# A nanobody against a Phage-Barnase-EndoU-ColicinE5/D-RelE like nuclease 3 domain

The surface covered by this nanobody (VHH) ran from a helix near the target's C-terminus, across the face of several strands, to a long loop and a lysine-bearing helix. The target was a Phage-Barnase-EndoU-ColicinE5/D-RelE like nuclease 3 domain-containing protein, possibly just one domain of it. None of the binders was made or assayed, so every structure and outcome here is computed.

Target sequence: MLMRPKRIISHEFESIFNGNIILDYDIEQKLNNKHKVYKEDLLDVISDPYLIVMRATQKSPINTSRITSSGIVYEILCESESNRVMFVVGRLFKDGNLFIITAYWANNSLAAFYYQESEALRNE

Starting nanobody: EVQLAESGGGLVEPGGSLRLSCAASGRTSDIISMGWGRQAPGKQRELVATILGEELIYYVDSVKGRFTISRDNAKNTVYLQMNSLKPEDTAVYYCNAHTVDLDGDKQDSWGQGTQVTVSS

In silico complex, binder last:
């Protein structure tokens, strides 16, 4: 078994992330229209203390197509205050800003992962 | 686009075992999770087991300890080993893949299904 990122790269992410989200206009329009995800939803989920954060793998098409020397792509599962699970893909830059690549409401399998893993975090 | 081909279903006695396989083809680099759902007659499809990434595994409570999901990433294939089968496991089992493309667009893909029947 090779060393790999797991849901618990939260220390790495938390040590860099400054709380600021970058949401470009074109991406925001796509999220609103296709995914029914709004900026307010993204701001809502960022306060979730039980974020499940995974470093995107080398084989992820998003990671391979958008890697720069200044940022790392993370895959994030989080719960909104309305108790809906969101899957967020973002690039974390060294200045702590998170550039949103995409976000969408999780399907049943991703939501199940969130609840399973967040329960583990709550019981630590 | 990702295509999914299931195999391994059949008729088995209670307490028996079956192993399901699902091979993914097409744009398999877009896959972030693979797994299995099932649908019994007259019921809605339910999640059974899924793998996110390489090692995060989920099982529905009704199959914990009896079913084991595994993945061969080199072959883009996921397996479901089903032991101690019960009549209530009778269903069509569907392979699922969740994908995200280069533009961040998501898709859920489902196979055609394979019938599992547990009956004496």
């Amino acid at each position: 078994m090779l060393m790999r990122p797991k849901r618990i790269i939260s220390h790495e992410f938390e040590s860099i992330f400054n709380g600021n989200i970058i949401l470009d206009y074109d991406i925001e329009q796509k999220l609103n229209n296709k995914h029914k995800v709004y900026k307010e939803d993204l701001l809502d989920v960022i306060s979730d203390p039980y974020l499940i954060v995974m470093r995107a793998t080398q084989k992820s098409p998003i990671n391979t197509s958008r890697i720069t020397s200044s940022g790392i792509v993370y895959e994030i599962l989080c719960e909104s205050e309305s108790n809906r699970v969101m899957f967020v893909v973002g690039r974390l830059f060294k200045d702590g800003n998170l550039f949103i690549i995409t976000a969408y409401w999780a399907n049943n399998s991703l939501a199940a992962f969130y609840y399973q893993e967040s329960e583990a975090l709550r019981n630590e | 686009e990702v295509q999914l081909a299931e195999s391994g279903g059949g008729l088995v006695e209670p307490g028996g075992s079956l192993r399901l396989s699902c091979a993914a083809s097409g744009r398999t680099s877009d896959i972030i999770s693979m797994g299995w759902g099932r649908q019994a007659p007259g019921k809605q499809r339910e999640l059974v087991a899924t793998i996110l990434g390489e090692e995060l595994i989920y099982y529905v409570d009704s199959v914990k300890g009896r079913f084991t999901i595994s993945r061969d990433n080199a072959k883009n294939t996921v397996y479901l080993q089903m032991n101690s089968l019960k009549p209530e496991d009778t269903a069509v089992y569907y392979c699922n893949a969740h994908t995200v493309d280069l533009d961040g667009d998501k898709q859920d893909s489902w196979g055609q299904g394979t019938q599992v029947t547990v009956s004496s």

Residues are numbered sequentially along each chain, not by an antibody scheme. Each step applied one or more substitutions to the parent, meaning the best design up to that point.

## 1. I57S

The binder's Ile57, in CDR2, hydrogen-bonded through its backbone to Gln116 on the target's C-terminal helix. The predicted binding of the I57S variant was on par with the parent's, and the parent was kept.

Ser57 made the same bond, and elsewhere the binder's Lys106 gained a hydrogen bond to the backbone of target Trp105. A main-chain contact can survive a change of side chain, which probably explains the tolerance.

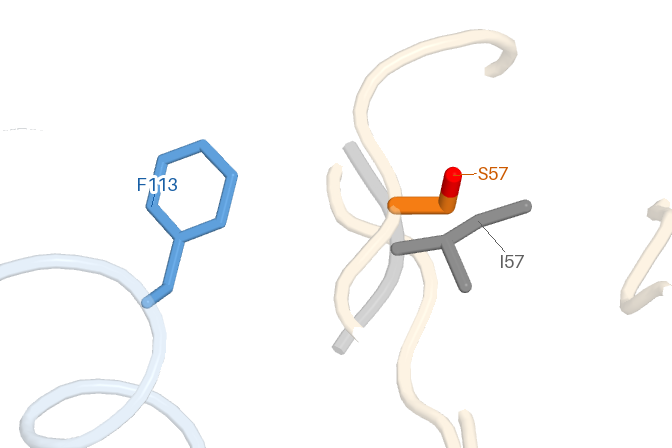
I57S near target Phe113, with the old side chain in gray, the new one in orange and target residues in blue. Only one of the repeated predictions is pictured each time, with dashes for its possible hydrogen bonds; the text counts only contacts that most of the models share.

## 2. D30I

Asp30, in the binder's CDR1, rested against Pro61 in the target's long loop. Versus the parent, D30I was predicted to be the weaker binder, and it was dropped.

The variant could not be placed reliably on the target, so its contacts offered no explanation. One possibility is that a branched, nonpolar side chain suited this largely polar loop poorly.

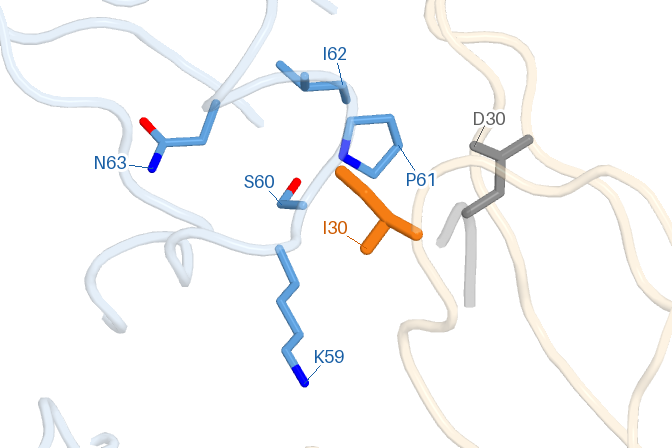
D30I, with the variant laid onto the earlier design's pose, beside target Lys59, Ser60, Pro61, Ile62 and Asn63.

## 3. T50Y

The binder's Thr50, in CDR2, lay against Ser109 and Phe113 of the target helix. With T50Y, the nanobody was predicted to grip the target better, and this variant became the parent.

Tyr50 touched the same residues, and its ring likely covered the helix around Phe113 more fully than threonine could. Binder Leu47 also reached target Asn108, and binder Leu56 reached target Glu117. The binder's Asp108 stopped nestling against target Asn107, though their hydrogen bond remained.

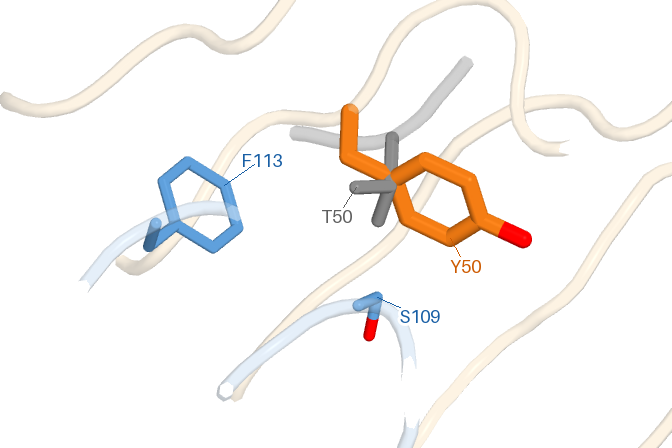
T50Y with target Ser109 and Phe113.

## 4. Y58R

Tyr58 of CDR2 lay along the same helix, touching the target's Ala112, Phe113 and Gln116. The computed verdict on Y58R was a large loss in affinity, and the substitution was discarded.

Arg58 left those partners for a salt bridge with target Glu117, and the binder shifted. Its Ser33 and His98 met target Phe113 and its Glu54 met Thr57, but its Leu47 and Tyr50 both lost Ser109. The new charge pair apparently could not replace an aromatic ring that helped seat CDR2 on the helix.

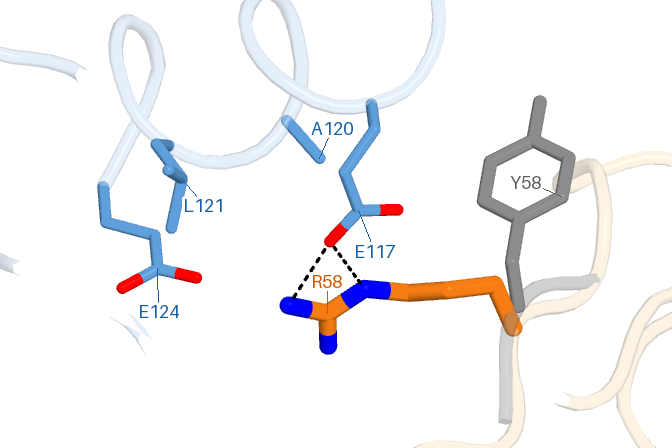
Y58R, with the old binder laid onto the new pose, near target Glu117, Ala120, Leu121 and Glu124.

## 5. L56Y

The binder's Leu56, also in CDR2, touched target Met54 on a strand and Phe113 and Glu117 on the helix. Modelled binding of the L56Y variant was weaker than the parent's, so leucine stayed.

Tyr56 retained Met54 and Phe113 but lost Glu117. A longer, flatter side chain thus brought no new partners, suggesting that leucine's shape better fitted the junction of strand and helix.

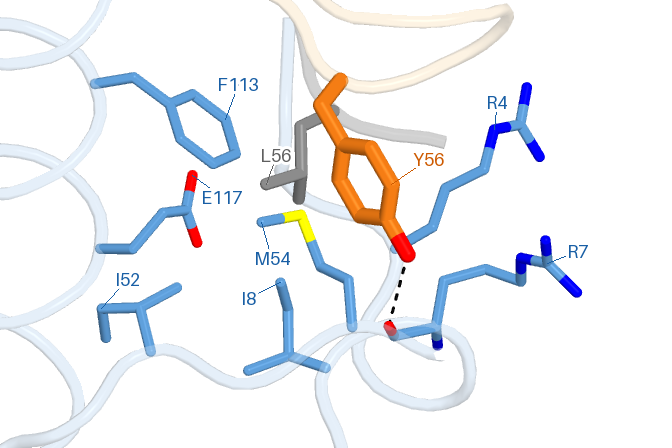
L56Y among target Arg4, Arg7, Ile8, Ile52, Met54, Phe113 and Glu117.

## 6. I32W

Ile32 of CDR1 touched Phe87 on the target's strand face. Against the parent, I32W was expected to be a much weaker binder, and it was not carried forward.

Trp32 contacted target Met54, Glu75, Leu77, Phe87, Leu110 and Phe113, and hydrogen-bonded to Glu75. However, the binder moved, giving up the bond from its Ile57 to Gln116 and the contacts of its Val100 with Tyr104 and its Leu47 with Asn108. New contacts from CDR3 did not make up the difference. The indole probably needed more room than the site offered, gaining neighbours at the expense of the wider fit.

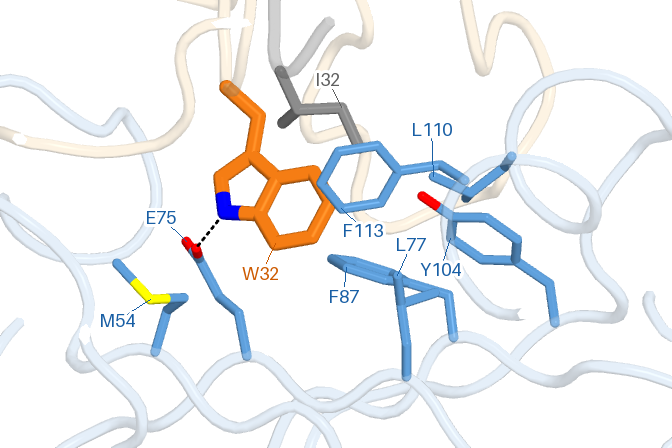
I32W with target Met54, Glu75, Leu77, Phe87, Tyr104, Leu110 and Phe113.

## 7. L52F+H98L

The binder's Leu52, in CDR2, sat against the hydrophobic cluster of target Met54, Leu110 and Phe113. Its His98, in CDR3, hydrogen-bonded to target Tyr104 and Asn107 and leaned on Tyr104 and Leu110. With L52F+H98L, the nanobody gripped the target worse in the prediction, and neither substitution was kept.

Phe52 held the cluster and added Phe87, while binder Leu56 reached target Ile8. Leu98 kept only Leu110. The missing hydrogen bonds were a plausible cause, but this step alone could not separate the two substitutions.

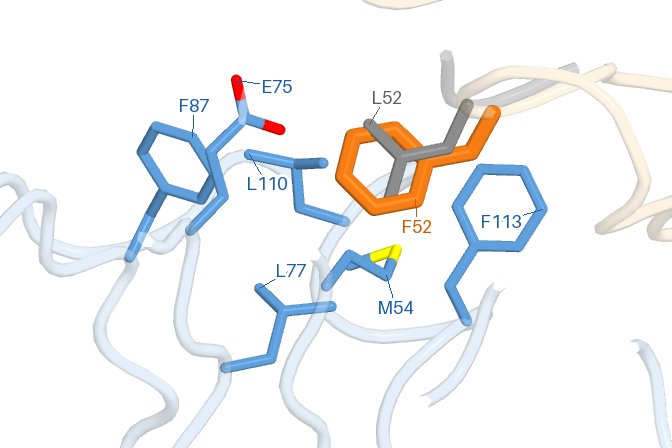
L52F with target Met54, Glu75, Leu77, Phe87, Leu110 and Phe113.

## 8. D105A

Asp105 of CDR3 formed a salt bridge with Lys34 on the target's lysine-bearing helix. The prediction for D105A was a loss in affinity, so the parent stood.

Ala105 had no lasting contact with the target. The backbone bond from neighbouring Gly104 to target Thr102 also disappeared, although binder Leu56 picked up target Arg7. The carboxylate probably both complemented a positive patch and held this part of CDR3 in place.

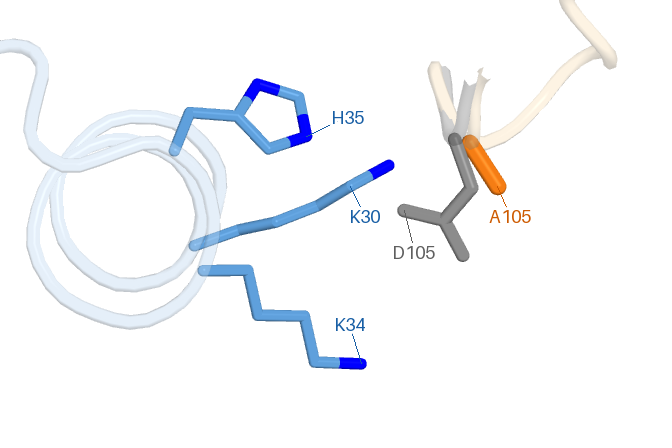
D105A facing target Lys30, Lys34 and His35.

## 9. E54H

The binder's Glu54, in CDR2, only grazed Gln58 in the target's long loop. Binding of the E54H variant was computed to be about level with the parent's, and it was not adopted.

His54 settled against target Thr57. Exchanging an acid for an imidazole mattered little, as might be expected at the rim of the interface.

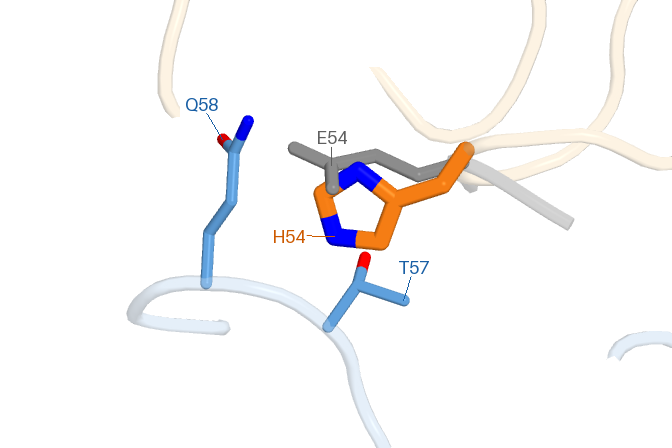
E54H beside target Thr57 and Gln58.

## 10. D108S

Asp108, toward the end of CDR3, hydrogen-bonded to the target's Asn107, just before the C-terminal helix. Relative to the parent, D108S was modelled as the weaker binder and was set aside.

Ser108 held no consistent contact with the target. Serine can form hydrogen bonds, but it was probably too short to reach the amide that aspartate had engaged.

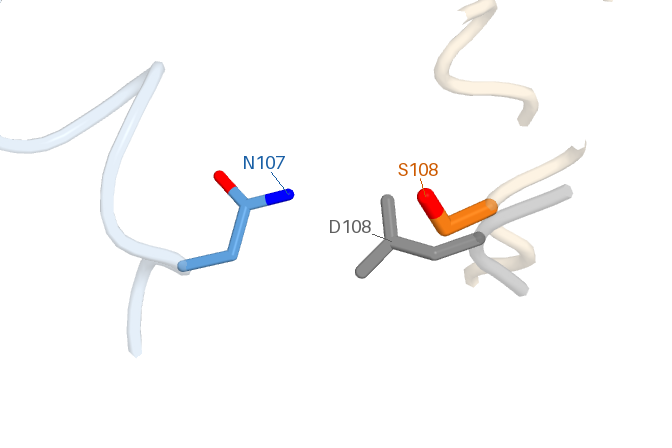
D108S with target Asn107.

## 11. L52I

This substitution changed the binder's Leu52 alone, which still touched target Met54, Leu110 and Phe113. With L52I, the predicted grip on the target was worse, and leucine was retained.

Ile52 lost Met54, and its neighbours loosened along the helix: binder Leu47 left Ser109, Tyr50 left Phe113 and Leu56 left Glu117. Binder Ile32 and Ser33 gained contacts with Leu110 and Ser109, respectively. Since the two isomers are similarly hydrophobic, the likely cause was shape, with isoleucine branching closer to the backbone.

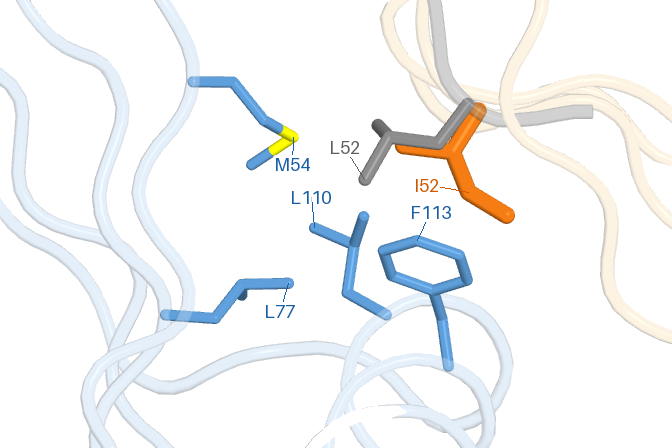
L52I with target Met54, Leu77, Leu110 and Phe113.

## 12. I32V

The parent still had Ile32 in CDR1, against target Phe87. The modelling pointed to a gain in affinity for I32V, which became the new parent.

Val32 kept Phe87 and also touched target Glu75. Taken with the tryptophan result, this suggested a tight site, where removing a methylene let CDR1 sit more comfortably against the strands.

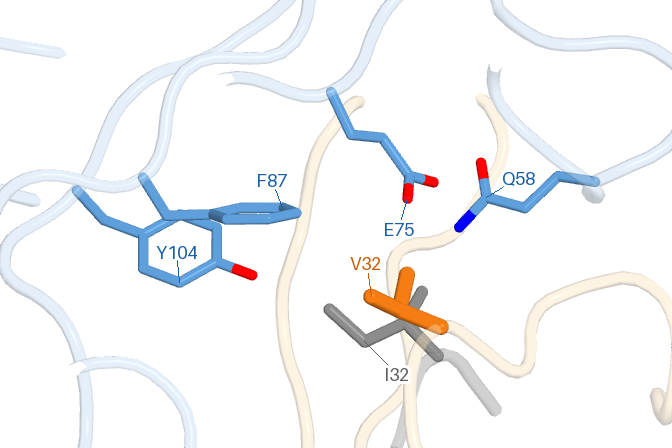
I32V with target Gln58, Glu75, Phe87 and Tyr104.

## 13. H98L

Here His98 of CDR3 was replaced on its own. It had hydrogen-bonded to target Tyr104 and Asn107 while touching Tyr104 and Leu110. Predicted binding of the H98L variant was far weaker than the parent's, and histidine stayed.

Leu98 again retained only Leu110. Binder Val32 lost Phe87, while Asp105 drew closer to target Lys34. Leucine could supply hydrophobic contact but no side-chain hydrogen bonds, so the imidazole's polar contacts were probably central. That may also account for the loss in step 7, although the different parent leaves the effect of L52F unresolved.

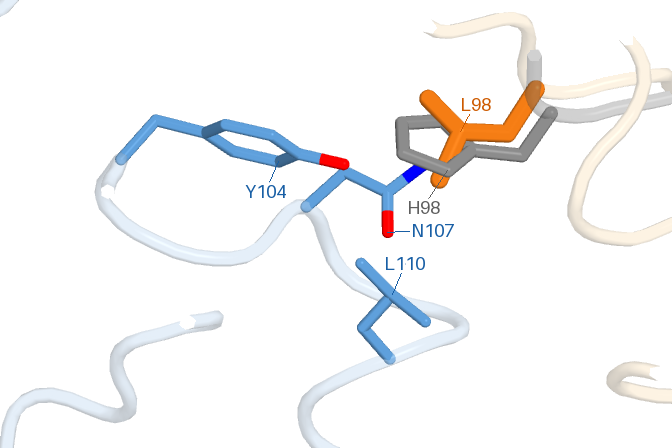
H98L with target Tyr104, Asn107 and Leu110.

## 14. S29F+K106P

The binder's Ser29, in CDR1, touched Lys59 in the target's long loop, and its Lys106, in CDR3, lay against target Tyr104. Versus the parent, S29F+K106P was predicted to be the stronger binder, and both substitutions were carried forward.

The pose shifted and CDR1 paired with the long loop, main chain to main chain: Phe29 with target Thr64 and Ser65, and Thr28 with Ile62 and Thr64. Phe29 also lay against Ser65 and Val73. Pro106 kept Tyr104, while binder Leu56 lost target Met54. The phenyl ring may have anchored the new pairing, and proline may have stiffened CDR3, but neither was tried alone, so the gain belongs to the pair.

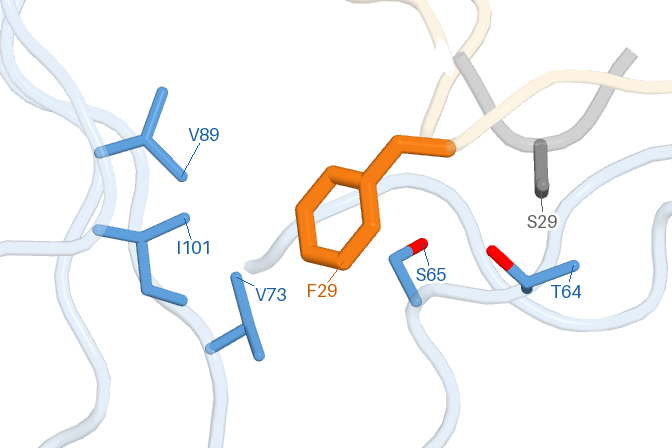
S29F, with the old binder laid onto the new pose, near target Thr64, Ser65, Val73, Val89 and Ile101.

## 15. D30K

In this parent, the binder's Asp30 touched target Ala56, Thr57 and Ser65, and hydrogen-bonded to Asn63, Ser65 and the backbone of Thr57. It also sat near the like charge of target Glu75. With D30K, the nanobody was predicted to grip about the same, and the parent was retained.

Lys30 formed a salt bridge with Glu75 and touched Pro61. The binder shifted, its Ser33 gaining a hydrogen bond to Ser109 and its Tyr58 a contact with Gln116. However, Asp30's hydrogen bonds and Thr28's pairing with the loop were lost. The better charge match and the lost bonds seem to have roughly cancelled.

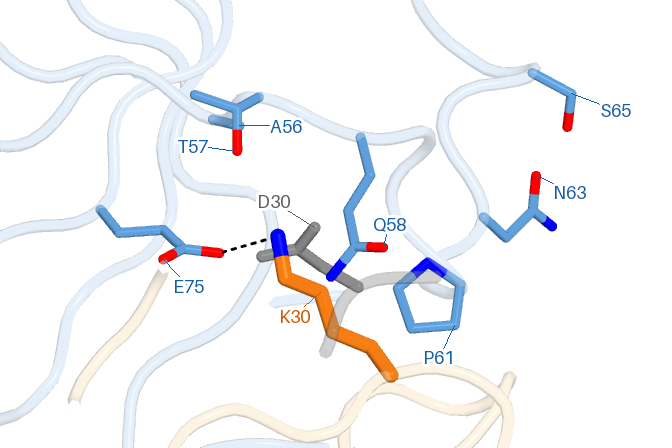
D30K with target Ala56, Thr57, Gln58, Pro61, Asn63, Ser65 and Glu75.

## The resulting design

The best design was the one from step 14, carrying S29F+I32V+T50Y+K106P. It was predicted to bind far better than the starting nanobody, and its interface was modelled with confidence.

Final sequence: EVQLAESGGGLVEPGGSLRLSCAASGRTFDIVSMGWGRQAPGKQRELVAYILGEELIYYVDSVKGRFTISRDNAKNTVYLQMNSLKPEDTAVYYCNAHTVDLDGDPQDSWGQGTQVTVSS

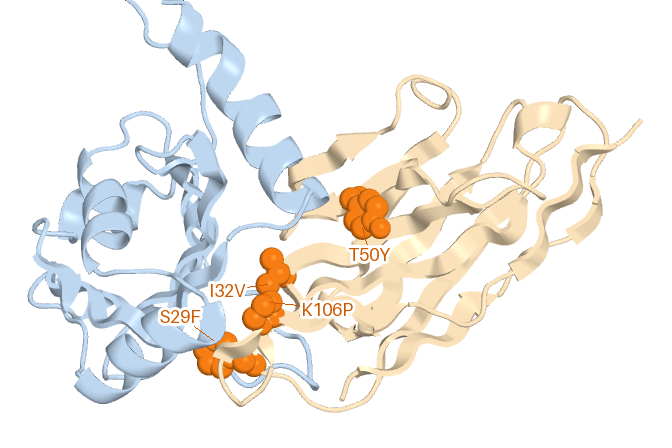
The whole final complex, with the target in pale blue, the binder in pale orange and the side chains that differ from the start as orange spheres.

## What the predictions favored at this surface

On the target helix around Phe113, the predictions favored tyrosines at binder positions 50 and 58 and leucines at 52 and 56. Shape mattered, as Ile52 and Tyr56 both fared worse, and trading the ring at 58 for arginine was costly despite a salt bridge. Over target Phe87, binder position 32 did best with a small hydrophobic side chain, valine, and much worse with tryptophan.

In CDR3, the predictions favored specific polar partners: His98 for target Tyr104 and Asn107, Asp108 for Asn107, and Asp105 for Lys30 and Lys34. Along the long loop, they favored CDR1 backbone pairing with target Ile62, Thr64 and Ser65, which came with Phe29 and Pro106 together. Binder position 30 accepted either charge in that setting, whereas isoleucine did poorly in the starting design. Positions 54 and 57 each tolerated the substitution tried.

The changes to avoid, on these predictions, were removing the CDR3 hydrogen bonds or salt bridges, and adding bulk or charge that won local contacts while unseating the binder from the helix.